# Side-chain swaps in a nanobody against an NlpC/P60 protein

The target was an NlpC/P60 family protein from Hyphomicrobiales, possibly a single domain of it.

Target sequence: MSCDAVDFVNRMIGRPYEPTRLHCWELTRQCQHEVFGRELPIVLAAPQSKRELIGMMAERDRHDDWCEVAGPAHGAVVFIGRESLGRVRAAIHAGVFLALDGGGVLHTDDPHGVAFESLAVLAARGWAAPSYYLPAR

Starting nanobody: QVQLVESGGGLVRTGGSLRLSCAASGSISGIAATKWYRQAPGLQREWIATILRDGETFYASSVEGRFTGSRENEETVYLYLNNLEPEDTAVYYCEVILRRSFRSYWGQGTQVTVSS

The predicted pose of the binder on its target:
């Protein structure tokens, strides 16, 4: 099942952050499923590390592997750290890069909720060191 | 160019009610969501409500059950503030997020003051 990325973002943008029902990974999972037809595991709380997130992407009944790509690409899972939390790697954050309106990351965090923000805006907010993953296919 | 005007603030007694409005004008290609925030002196801006294009609403726990948002039309939303307490004293802001571009616009704010 897939739908237009603009339609998905319009449905989700502005929704509040929910620690168990709509955290950064759950938004990522829903976007990948609904827009790109990709399946990722459901987790109750946002993972605490990039290694944990990558491990979860690899554990599926489907045969696709996820591979890091050199830069932002439409539909890529994005992992990013935040310096404003005291350390760049103190908490890992996830989202989806979408090539809409010049490109941005669909993500959610407390207290801002679901937002679509350019890499420049994210950097200004203290988000750093993004890495991007797509199915190997 | 989008402009937002919040209005409806004022001075009320504890237990009183106000209706705030957020009116958008200008070159609007469509609104995906309208969000309400408040900021008391010396505190960080706090999200309190979201009203989506389809009318679905969400509230911070601090105001749920007392505040109600509704969409009047594409350009205008209301926030009904009931059972106001002194802790609700703040400048209230709206933020509008446009469809397709997903850009945000902010109003100048409207003061709500709740007296004992």
């Amino acid at each position: 099942m897939s739908c237009d990325a603009v339609d998905f973002v319009n449905r989700m943008i502005g929704r509040p952050y929910e620690p168990t029902r709509l955290h950064c990974w759950e938004l990522t999972r829903q976007c990948q499923h609904e827009v790109f037809g990709r399946e990722l595991p459901i987790v109750l709380a946002a993972p605490q590390s990039k290694r944990e997130l990558i491990g979860m992407m690899a554990e599926r009944d489907r045969h696709d592997d996820w591979c890091e790509v050199a830069g932002p690409a439409h539909g890529a899972v994005v992992f990013i750290g935040r310096e404003s939390l005291g350390r760049v790697r103190a908490a890992i954050h996830a989202g989806v890069f979408l090539a809409l309106d010049g490109g941005g990351v669909l993500h959610t965090d407390d207290p801002h909720g679901v937002a679509f923000e350019s890499l420049a805006v994210l950097a200004a907010r203290g988000w750093a060191a993004p890495s991007y993953y797509l199915p190997a296919r | 160019q989008v402009q937002l005007v919040e209005s409806g603030g004022g001075l009320v007694r504890t237990g009183g009610s106000l209706r705030l409005s957020c009116a958008a004008s200008g070159s609007i290609s469509g609104i995906a969501a309208t969000k309400w925030y408040r900021q008391a002196p010396g505190l960080q801006r706090e999200w309190i409500a979201t009203i989506l294009r389809d009318g679905e609403t969400f509230y911070a726990s601090s105001v749920e059950g007392r505040f109600t948002g509704s969409r009047e039309n594409e350009e205008t939303v209301y926030l009904y503030l009931n059972n106001l307490e002194p802790e609700d004293t703040a400048v209230y802001y709206c933020e509008v997020i446009l469809r397709r571009s997903f850009r945000s616009y902010w109003g100048q704010g409207t003061q709500v003051t709740v007296s004992s």

The site combined helix residues V6, V9 and N10, strand residues H112 and F116, and loop residues including I13, G14, R15, P16, L100 and D101. Numbering runs sequentially along each chain, not by an antibody scheme. All structures and binding outcomes here came from computation rather than experiment. Swaps were made in the nanobody, always on the current lead.

## Design 1: F58Y+S101T+F102W

In CDR2, F58 rested on target P16. In CDR3, S101 grazed target D101, and F102 covered target V9, N10, I13, L100 and F116. With these swaps, predicted affinity was higher, and this became the current lead.

Y58 added a hydrogen bond to target R15, and T101 settled against target D101. W102 extended to target V6 and hydrogen-bonded to N10, as did the backbone of binder R100. Both new aromatics offered a polar group while preserving ring contacts, which probably helped.

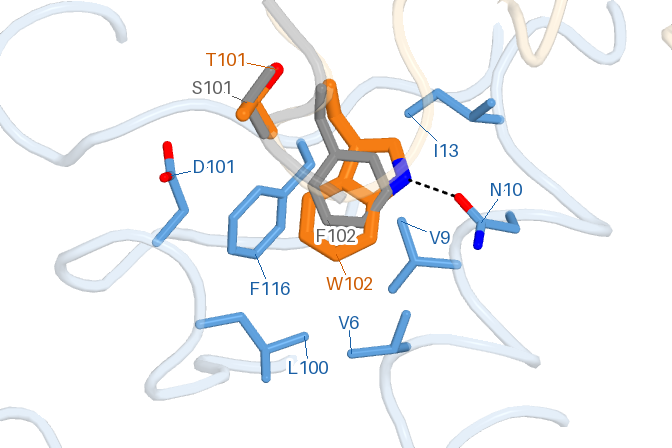
F102W and S101T near target V9, N10 and D101, with old side chains gray, new ones orange and target residues blue. Throughout, dashed lines are the polar contacts of just the one model drawn; a bond that most other predictions lack is treated as absent in the text.

## Design 2: L52Y+R99T+W102F

L52 (CDR2) lay against target R15, R99 (CDR3) against target N10, and W102 across the hydrophobic patch around target I13. Together, the swaps appeared to strongly disfavor binding in the model.

No reliable pose emerged. Phenylalanine had already served at 102, so suspicion fell more on the other swaps.

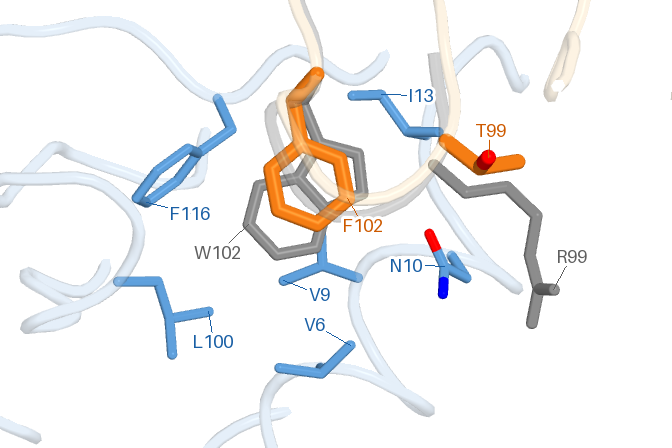
W102F and R99T near target V9, N10 and I13.

## Design 3: T50N+Y58L+R99N

T50 (CDR2) skimmed target G14, Y58 engaged target R15 and P16, and R99 met target N10. The variant was expected to bind less tightly.

N50 hydrogen-bonded to the target G14 backbone, but L58 kept only packing contacts, and both N99 and W102 loosened against target N10. Those losses apparently outweighed the gain.

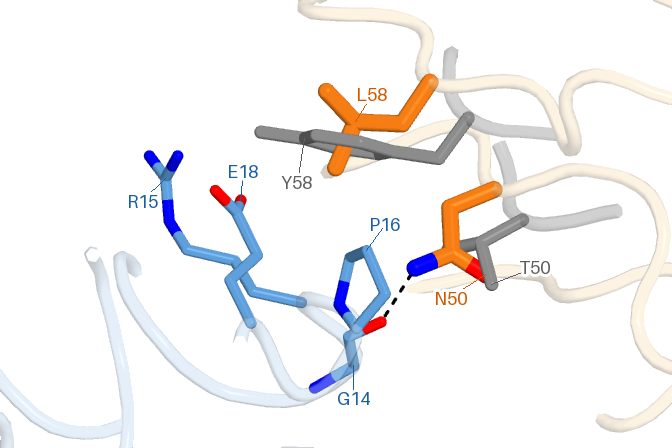
Y58L and T50N beside target G14, R15 and P16.

## Design 4: T57V+W102P

T57 (CDR2) had no lasting target contact, whereas W102 spanned the hydrophobic patch. Placed in the current lead, the pair severely impaired predicted binding.

The complex could not be modelled confidently. Proline lacks the broad aromatic face and constrains the backbone, making it the likelier cause.

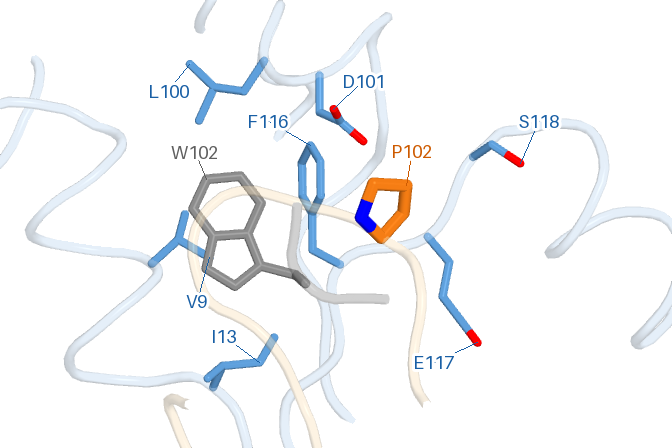
W102P overlaid on the earlier design's pose, near target V9, I13 and F116.

## Design 5: L52F+Y58F+R100G

L52 and Y58 both contacted target R15, and the R100 backbone hydrogen-bonded to target N10. This variant seemed, by prediction, to bind far less strongly than the current lead.

Its placement was uncertain. F58 lacked the hydroxyl for target R15, and glycine may have made CDR3 too flexible.

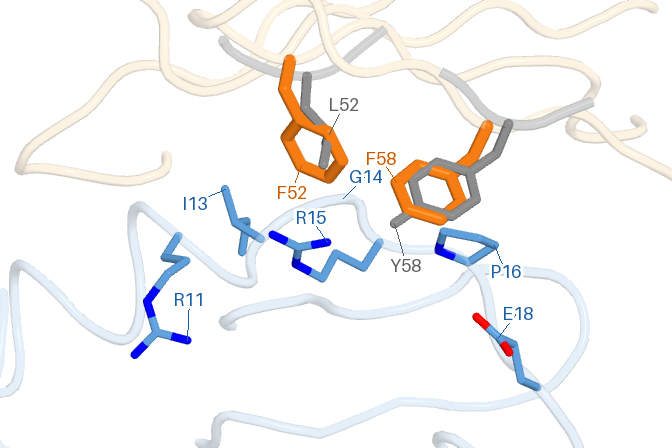
L52F and Y58F near target R15 and P16.

## Design 6: A32Q+L52G

A32 (CDR1) brushed target N10 and I13, while L52 leaned on target R15. These swaps made for a much worse predicted binder.

No dependable pose was found. Glycine removed the side chain that met target R15, and glutamine may have crowded the interface.

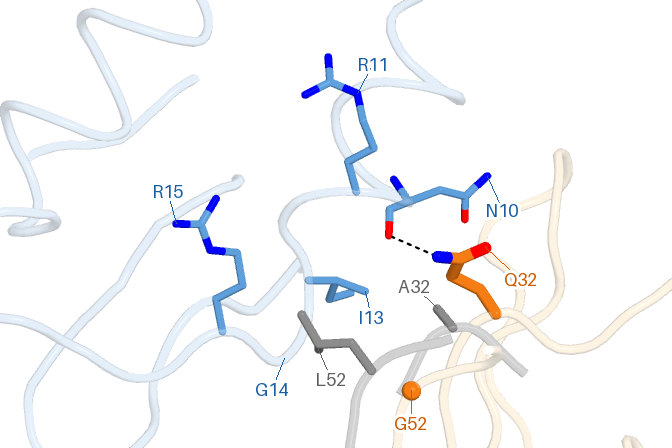
A32Q and L52G near target N10, I13 and R15.

## Design 7: R99Q+T101G+W102L

These CDR3 residues touched target N10, D101 and the hydrophobic patch, respectively. Once all were swapped, computed affinity was far lower.

The binding mode was unresolved. Every side chain had shrunk, plausibly leaving too little surface to anchor the loop.

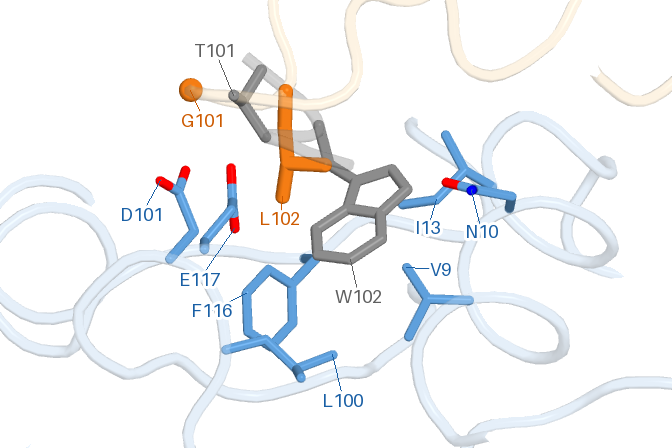
W102L and T101G near target I13, D101 and F116.

## Design 8: T57I+W102L

T57 made no consistent contact, while W102 stretched from target V6 to F116. The pair appeared highly unfavorable for modelled binding.

Again the pose was unreliable. Since 57 lay outside the contacts, hydrophobicity without a ring was probably insufficient at 102.

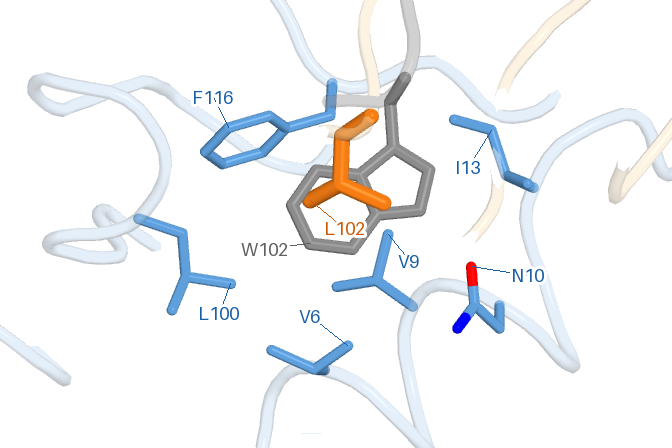
W102L near target V6, I13 and F116.

## Design 9: L52Y+Y58F+T101R

L52 and Y58 met target R15, and T101 met target D101. With these swaps, the nanobody was expected to bind much less tightly.

Y52 hydrogen-bonded to the backbone of target I13 and R15, and R101 formed a salt bridge with target D101. However, F58 only grazed target R15, binder E56 lost its salt bridge to it, and binder R100 and W102 lost contacts with target N10. The bulkier residue at 52 may have shifted the whole interface.

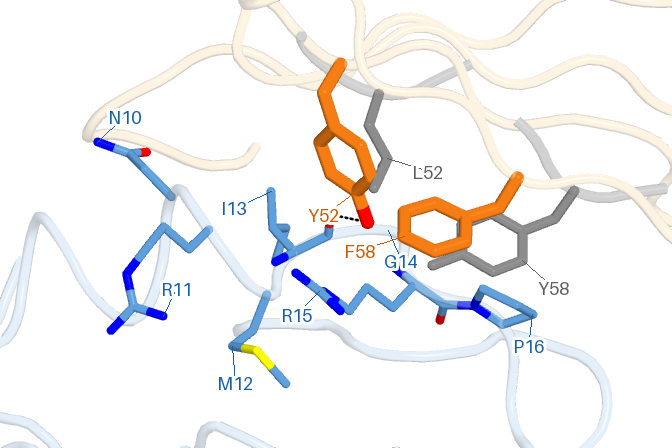
L52Y and Y58F beside target I13, R15 and P16.

## Design 10: L52I+I97P+R100F

L52 contacted target R15, I97 (CDR3) target I13, and the R100 backbone target N10. Introduced together, the swaps sharply weakened predicted binding.

With no trustworthy pose, the cause remained open, though proline could have distorted the base of CDR3.

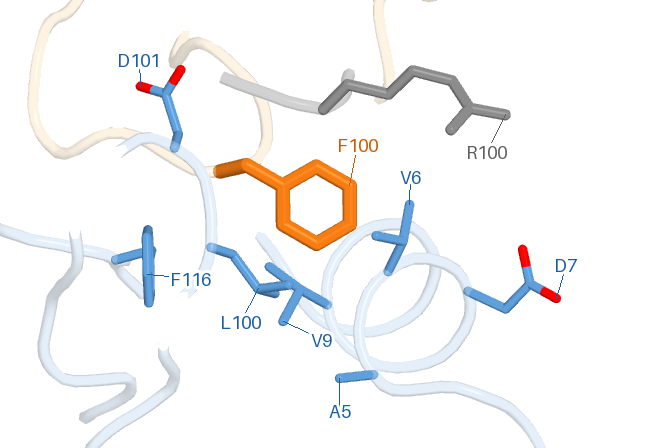
R100F overlaid on the earlier design's pose, near target V6 and V9.

## Design 11: L52D+R99H+T101Y

The original residues sat against target R15, N10 and D101, respectively. The model suggested far weaker binding than for the current lead.

Aspartate might have paired with target R15, but no credible pose supported that. Lost packing at 52 or 99 was one possible explanation.

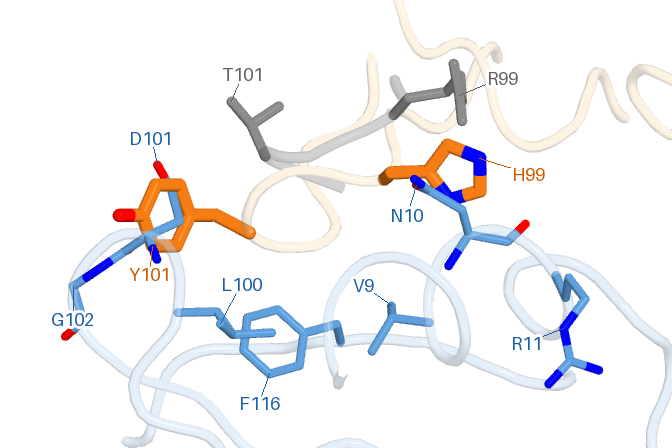
R99H and T101Y overlaid on the earlier design's pose, near target N10 and D101.

## Design 12: K35Q+R100L

K35 (CDR1) hydrogen-bonded to the target H112 backbone, and R100 used its own backbone to bond to target N10. The result was a much poorer predicted binder.

The nanobody could not be placed reliably. The shorter glutamine may have failed to reach target H112.

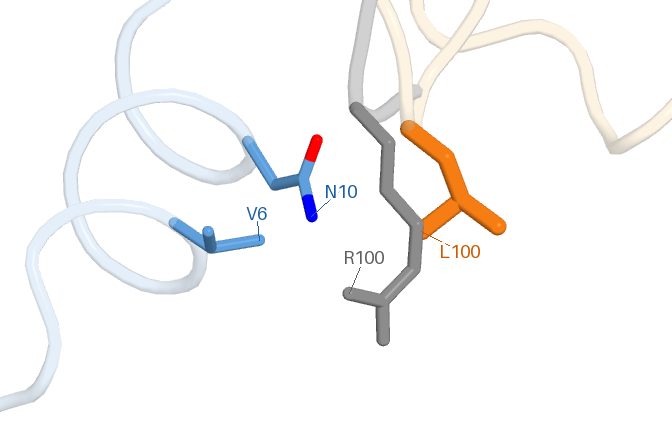
R100L beside target V6 and N10.

## Design 13: T50Y+D54E+R103E

T50 and D54 (CDR2) lightly touched target G14 and R15, respectively, while R103 (CDR3) formed a salt bridge with target D101. With the swaps in place, predicted affinity fell steeply.

No convincing pose resulted. Tyrosine may have crowded target G14, and E103 could have repelled target D101.

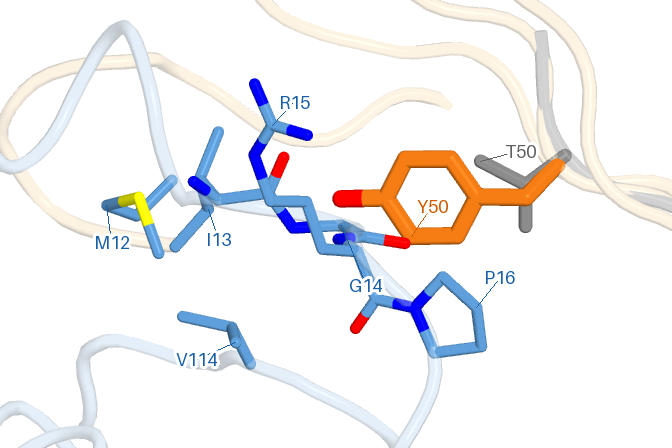
T50Y overlaid on the earlier design's pose, near target G14, R15 and P16.

## Design 14: R100N+W102F

R100 bonded to target N10 through its backbone, and W102 did so while covering the hydrophobic patch. The pair appeared to favor binding in the model and became the current lead.

N100 kept the backbone bond, added a side-chain hydrogen bond to target N10 and contacted target V6. F102 lost its bond to target N10 and its contact with target L100, and T101 eased away from target D101. The small amide at 100 likely more than compensated.

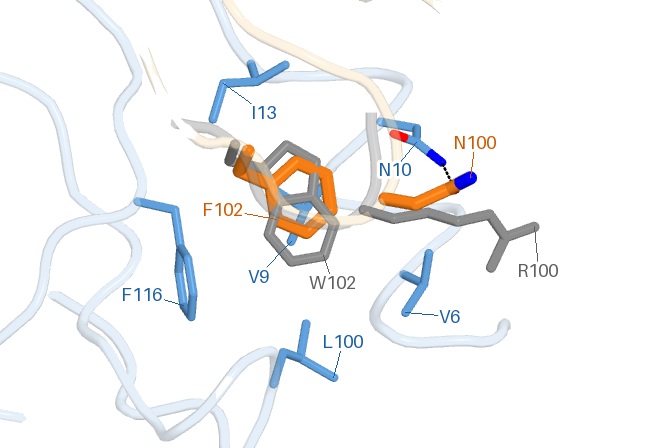
W102F and R100N near target V6, N10 and I13.

## Design 15: T101R+F102W+R103N

T101 now only brushed target D101 and F116, F102 covered most of the patch, and R103 paired with target D101. The variant was expected to bind more tightly and became the current lead.

R101 took over the salt bridge to target D101 and packed against it, while N103 made no stable contact. W102 regained target L100 and the hydrogen bond to N10. Tryptophan and N100 now both bonded to target N10, probably contributing to the gain.

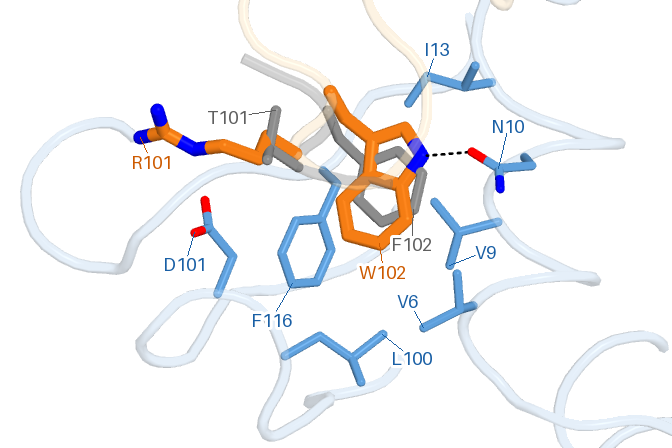
F102W and T101R near target N10, L100 and D101.

## What this target wants from a binder

Design 15 was the best overall, carrying F58Y+R100N+S101R+F102W+R103N relative to the start. Its modelled interface was confident and its predicted binding far better.

Final sequence: QVQLVESGGGLVRTGGSLRLSCAASGSISGIAATKWYRQAPGLQREWIATILRDGETYYASSVEGRFTGSRENEETVYLYLNNLEPEDTAVYYCEVILRNRWNSYWGQGTQVTVSS

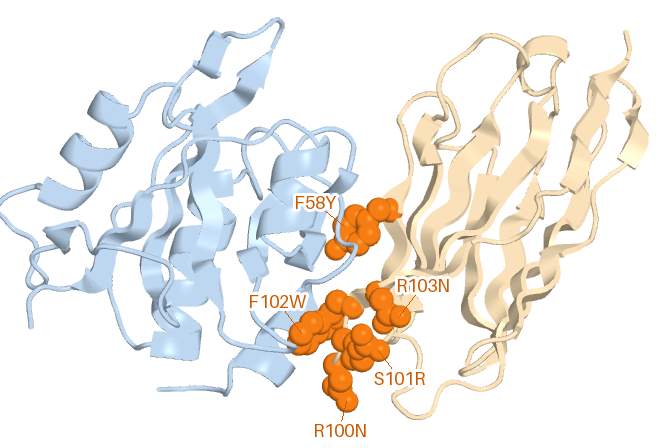
The final complex, with the target pale blue, the binder pale orange and side chains differing from the start as orange spheres.

No swap was tested alone, so individual roles remained inferences. In CDR3, the predictions favored an aromatic at 102, probably best as tryptophan, over target V6, V9, I13, L100 and F116. They also favored asparagine at 100 to hydrogen-bond with target N10, and an arginine at 101 or 103 to pair with target D101.

Around target R15 and P16, they favored binder L52 and W47 for packing, E56 for a salt bridge and Y58 for both packing and a hydrogen bond. Binder K35, I97 and R99 held target H112, I13 and N10, respectively.

The predictions argued against replacing L52 or R99, since every design that did so fared worse. Leucine or proline at 102, proline at 97, and glycine or hydrophobic residues at 100 likewise appeared only in poorer designs. New polar bonds seemed to pay off only when the existing hold on target N10 and R15 survived.